Reading a nanobody interface on a halocyanin domain, one change at a time

The target is a halocyanin domain-containing protein from Halobacteria, with this sequence: MEMSRRQILAGSGVALIGSIAGCLGGDDATGSDGNGGDTPTDEETDGNNSGNQEVADYLSEIANYDGINDRTDEGSVTVRNGAVDGAGQQFVFDPAAIRVSLGTDVTWEWVDSNSHSVTAEDETFDSSLISGEGETWAYTFDEPGTYLYYCIAHRALEQKGAIVVE

The starting binder is a nanobody of 116 residues: EVQLVESGGGLVQAGGSLRLSCAASGSISSFYIVGWYRQAPGKQRVVVASIFSDGRIHYSNSVKGRFTISRDNAKNTVYLQMNSLKPEDTAVYYCWLMSYSGTDYWGQGTQVTVSS

Co-folded model of the target and the binder:
């Protein structure tokens, strides 16, 4: 567990930062590489940083969320709709979060007999409610961004997912 | 367990009207969503109209302005008034309820056929 463990410290907004040159020993000058470990308080381009934090916030109560699953090497990806996770929680999207490249076809497959939808929070896409095990709905992601989505029927039961498109 | 019985389907000419009814064997006011789905030949079964417990009503784009969903909690009945019917509305229409725990309840369906 490399740099990410140390990145959860609250950023100190200390305006009184000592001199940049001649740091007197002891300071954690190389504790992190000081590179891709973006500080959560920096106002950088909101693409990656906003997307990663936005997904983590959105899926914070989702038991089968354990990070964004990288599928950028695949031209098509299937997400199971209405799955049961390893703890027995019903009505999940599996995987809960994926990262895909521009132009990737994502297909949701209904794996139970319940009504589900794939509905974007920003209204970019909406399958409507569909019912039937084995039914599918697909969307091709042509614009980069973070797409938070949910099932209209089961949103209160935390049926939520995310697609990060790069 | 709730039982749902649809009625009011049938054959109608384009431009005509039908009113579907769904009688529930239990209280519909205790459900999170009440609504109607339809399934046309060779198509997926999809929502047409729904009423949420907070009063929100949603219509699919294909029926907005032509169909009206309503409910009568005292009679445990859900209605779908279908006006200006088109051949594309030909389908089996299903009454549907969803509990707060996410459980779906379905009727057996009623056929609506719109001839040109």

Numbering runs sequentially along each chain rather than following an antibody scheme. All structures and binding effects here are computed estimates that experiments would have to confirm.

The site consists mostly of target loops. The binder's framework lies along target Leu129, Ile130 and Ser131 and reaches Glu135 and Thr136. Its CDR loops meet target Ile152, Ala153 and His154, while both framework and CDR3 touch target Ser115. Each mutant is built on, and compared with, the current lead, which at first is the starting design.

The first mutant is I33Y. Binder Ile33, in CDR1, rests against target Ala153. The predicted effect on target engagement is a large reduction, and the mutant has no reliable docked position. With no new contacts to inspect, we can only infer that a long aromatic side chain fits poorly where the compact isoleucine sits.

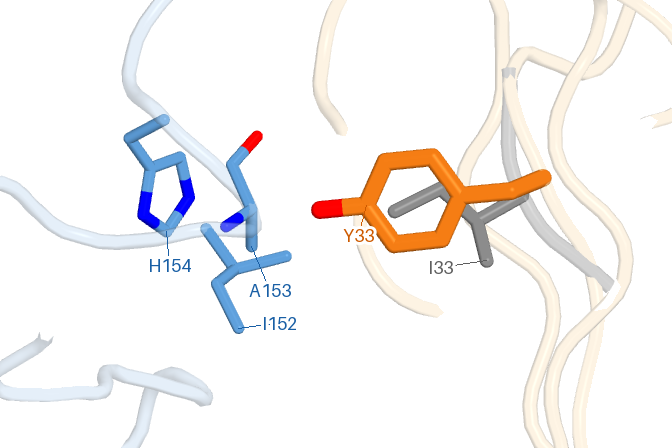
I33Y laid onto the lead's pose near target Ile152, Ala153 and His154, with the old side chain gray, the new one orange and target residues blue. Each close-up shows one of several predicted models, with close polar atoms joined by dashes; only those that persist from model to model count as bonds in the text.

W96L changes a CDR3 tryptophan that lies against target Ser115 and Leu129. This change is predicted to weaken binding greatly, and the binder's placement becomes uncertain. Leucine is still hydrophobic, so what is missing is probably the broad, flat surface of the indole ring.

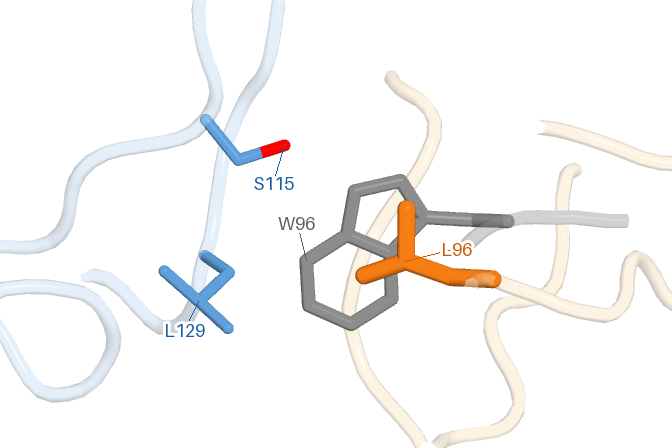
W96L beside target Ser115 and Leu129.

Next is D104M, also in CDR3. Binder Asp104 hydrogen-bonds to both the backbone and the side chain of target Ser115. As a variant of the current lead, D104M is expected to be a much weaker binder. No dependable complex emerges, plausibly because methionine cannot replace the hydrogen bonds of a carboxylate.

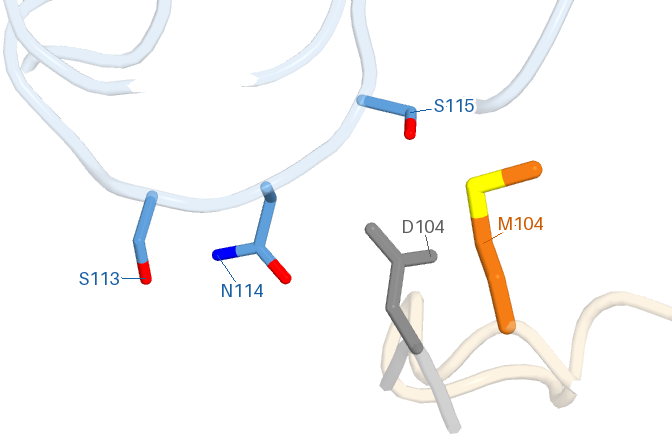
D104M beside target Ser113, Asn114 and Ser115.

M98L alters the CDR3 methionine that contacts target Ala153 and His154. Were the binder to take it on, the predicted result would be a large improvement in binding, so this mutant becomes the current lead. Leu98 keeps only the Ala153 contact. Elsewhere in the binder, Tyr37 now nestles against target Ser115, Ile33 leaves Ala153, and Asp104 loses its bond to the Ser115 side chain. The contacts alone do not explain the gain, though a shorter, less flexible hydrophobic side chain may seat more neatly here.

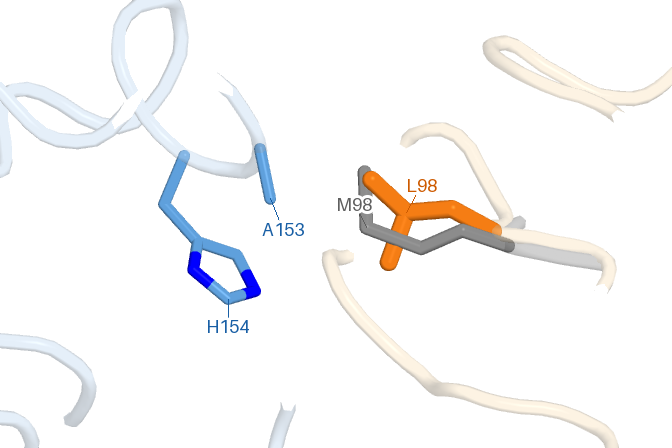
M98L beside target Ala153 and His154.

D104V replaces the aspartate, which in the new lead still hydrogen-bonds to the backbone of target Ser115. The predicted call is sharply reduced binding, with no trustworthy pose. Valine is close to aspartate in size but has no side-chain acceptor, and it may leave the target's backbone without a partner.

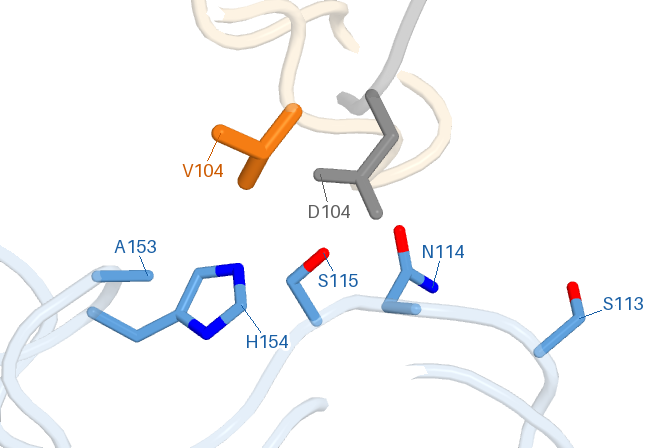
D104V with target Ser113, Asn114, Ser115, Ala153 and His154.

D104L puts leucine in place of the same aspartate and its bond to the Ser115 backbone. Computed engagement falls far below that of the current lead, and the docking is again unresolved. Leucine roughly mimics aspartate's branched shape, so the three hydrophobic substitutions together suggest that polar chemistry is what this position needs.

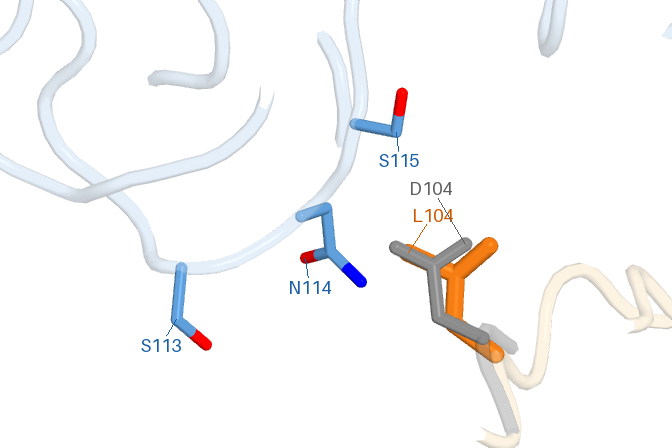
D104L laid onto the lead's pose beside target Ser113, Asn114 and Ser115.

Y32G removes the side chain of a CDR1 tyrosine that only grazes target Ile152 and Ala153. In the model this weakens binding severely and leaves the binder without a settled position. Such light contact hardly accounts for so large a loss. The ring may support the binder's own loops, and glycine may also make CDR1 more flexible.

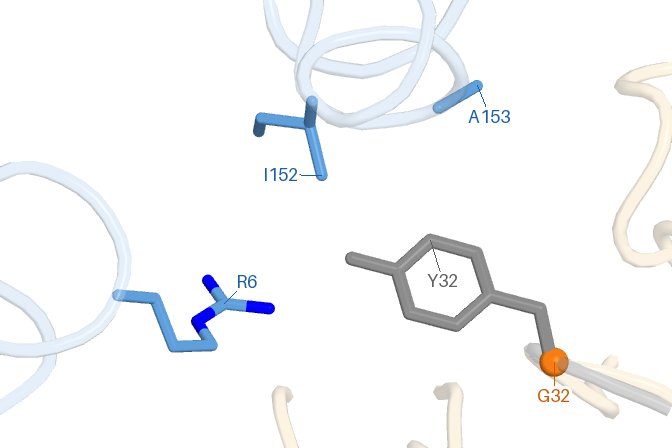
Y32G laid onto the lead's pose near target Arg6, Ile152 and Ala153.

Y32F takes only the hydroxyl from that tyrosine at the edge of Ile152 and Ala153. This variant is predicted to be a weaker binder than the current lead. Phe32 just brushes Ala153, and binder Tyr37 loses its close packing with target Ser115. The hydroxyl seems to contribute, although it has no evident hydrogen-bond partner on the target.

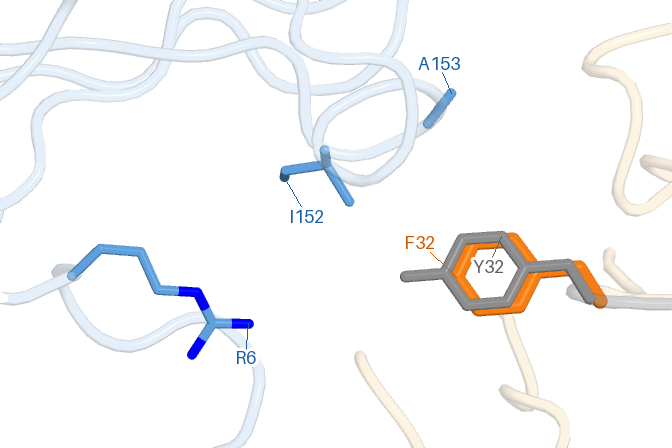
Y32F near target Arg6, Ile152 and Ala153.

H58D changes a CDR2 histidine that has no persistent contact with the target. Adopting it is expected to improve binding, and the current lead now carries M98L+H58D. Asp58 makes no lasting contact either, so the contacts offer no explanation. An indirect effect of charge or loop conformation is possible.

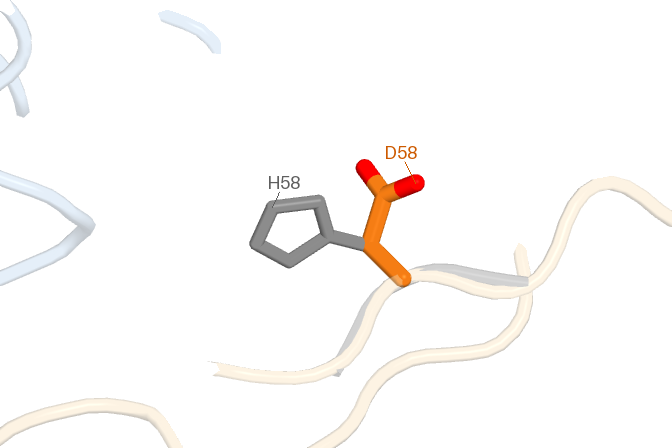
H58D, with no target residue close enough to be drawn.

Y32H swaps the tyrosine skimming target Ile152 and Ala153 for a smaller, polar ring. The prediction is a steep drop in binding. His32 retains a faint touch on Ala153, and binder Tyr37 again loses its packing with target Ser115. Among the replacements tried, the one most like tyrosine costs least, which suggests that both the six-membered ring and its hydroxyl matter.

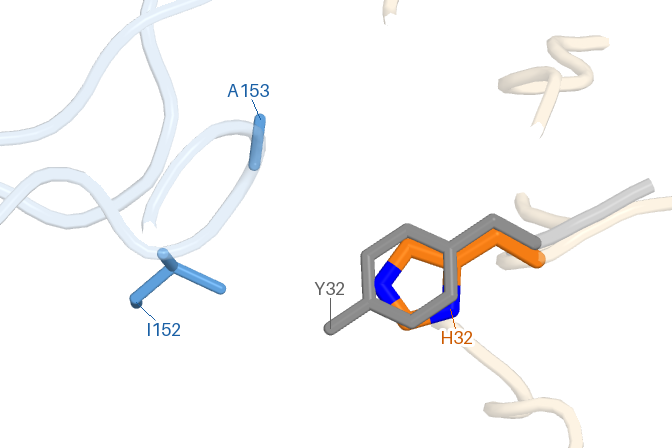
Y32H beside target Ile152 and Ala153.

L98T replaces the leucine that sits against target Ala153. Predicted engagement is greatly reduced relative to the current lead. Thr98 holds no stable contact with the target, and although binder Tyr32 now presses on Ala153, that does not compensate. Threonine is probably too short and too polar for this spot.

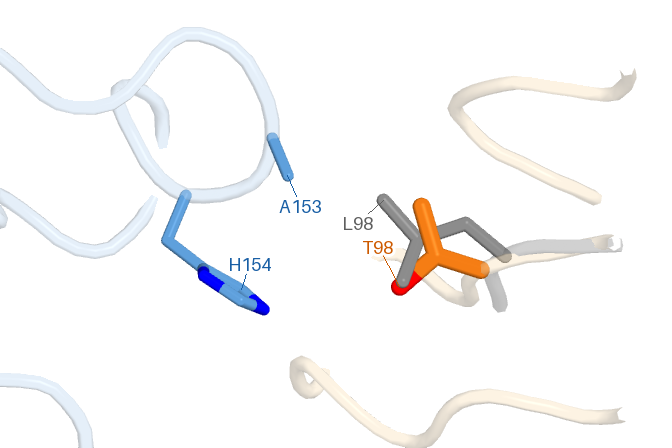
L98T beside target Ala153 and His154.

G102S adds a small side chain to a CDR3 glycine whose backbone hydrogen-bonds to target His154. The change is computed to weaken binding markedly, and no convincing pose is found. There may be no room for a side chain, or the loop may need backbone angles that glycine adopts most easily.

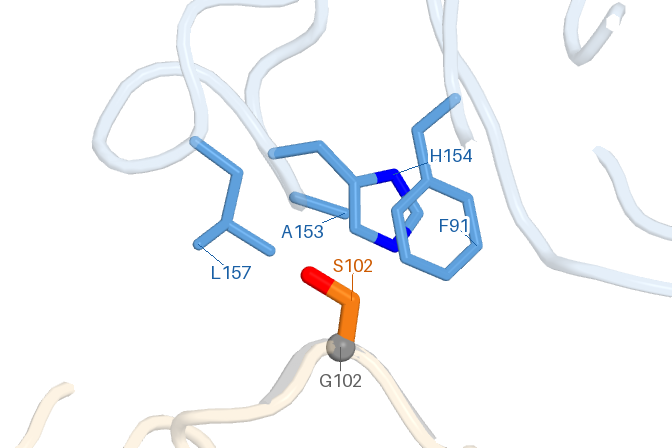
G102S laid onto the lead's pose near target Phe91, Ala153, His154 and Leu157.

G102Q gives the same glycine, with its backbone bond to His154, a longer polar side chain. This mutant is expected to be a far weaker binder, and its placement is also uncertain. Since short and long side chains fare alike, the likely requirement is glycine itself.

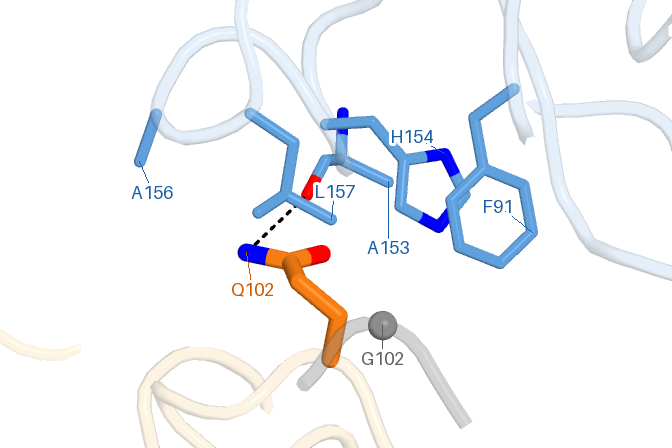
G102Q near target Phe91, Ala153, His154, Ala156 and Leu157.

D104E lengthens the aspartate by one methylene. In the current lead, Asp104 leans on target Asn114 and hydrogen-bonds to the Ser115 backbone. With this change the model forecasts improved binding, and it is carried forward. Glu104 lies against both Asn114 and Ser115 and bonds to the serine's side chain as well as its backbone. In exchange, binder Tyr37 and Trp96 stop packing against Ser115, and Arg45 loses its bond to the side chain of target Ser131. Glutamate keeps the carboxylate that methionine, valine and leucine lack, and its extra reach probably suits this loop better.

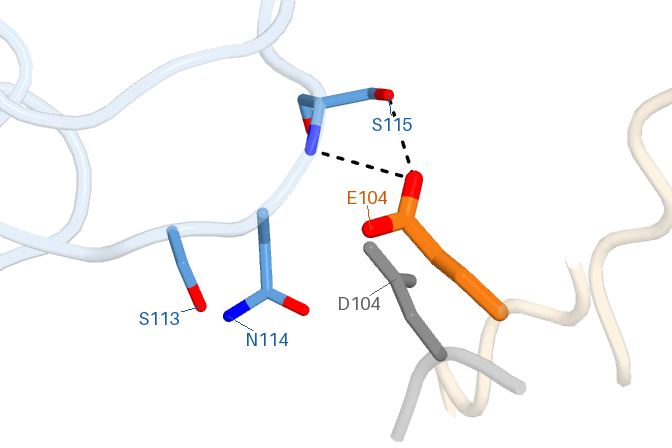
D104E beside target Ser113, Asn114 and Ser115.

L98I exchanges the leucine on target Ala153 for its isomer. The predicted call is essentially unchanged binding, so the lead keeps Leu98. Ile98 only lightly touches Ala153 and His154, while binder Arg45 regains its bond to the Ser131 side chain. Isoleucine and threonine both branch near the backbone, so threonine's loss more likely reflects size and polarity than branching.

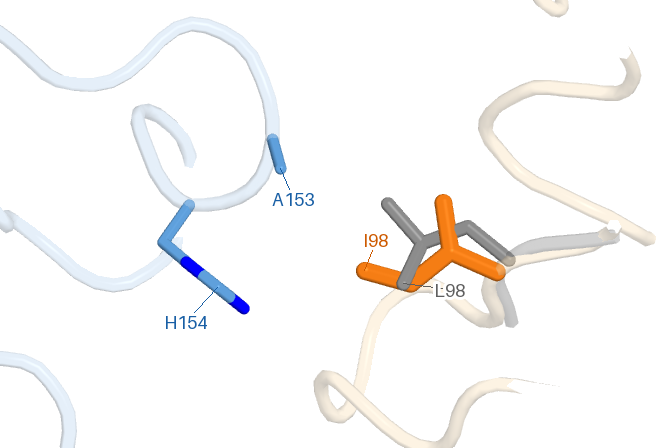
L98I beside target Ala153 and His154.

The best design overall is H58D+M98L+D104E, which has a confidently modelled interface and is predicted to bind far better than the start. Its sequence is: EVQLVESGGGLVQAGGSLRLSCAASGSISSFYIVGWYRQAPGKQRVVVASIFSDGRIDYSNSVKGRFTISRDNAKNTVYLQMNSLKPEDTAVYYCWLLSYSGTEYWGQGTQVTVSS

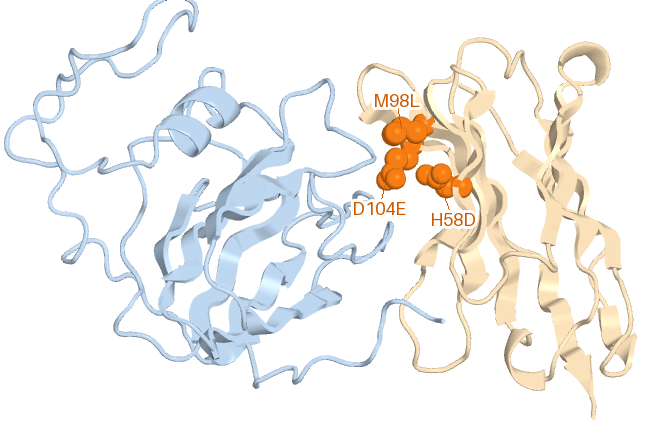
The final complex, with the target pale blue, the binder pale orange and the side chains that differ from the start as orange spheres.

For this target, the predictions favor a binder that combines framework and CDR contacts. Binder Arg45 and Val47 form backbone hydrogen bonds with target Ser131 and Leu129, and Tyr37, Val47 and Trp96 cluster around Leu129. Binder Tyr37 also bonds to target Ser115, Gln44 engages Ile130, Glu135 and Thr136, Trp106 covers Ser131, Phe52 meets Ile152, and Asn61 reaches Met1. Of these binder residues only Trp96 is tested by a change, and its large ring is preferred to leucine.

Facing target Asn114 and Ser115, the predictions favor a carboxylate at binder position 104, with glutamate ahead of aspartate and hydrophobic side chains to be avoided. Near target Ala153, they favor leucine or isoleucine at 98, rather than methionine or threonine. They also favor keeping Gly102 free of a side chain, keeping Tyr32 despite its light contact, and avoiding the bulk of tyrosine at 33. Aspartate is preferred to histidine at 58, for reasons the modelled contacts do not reveal.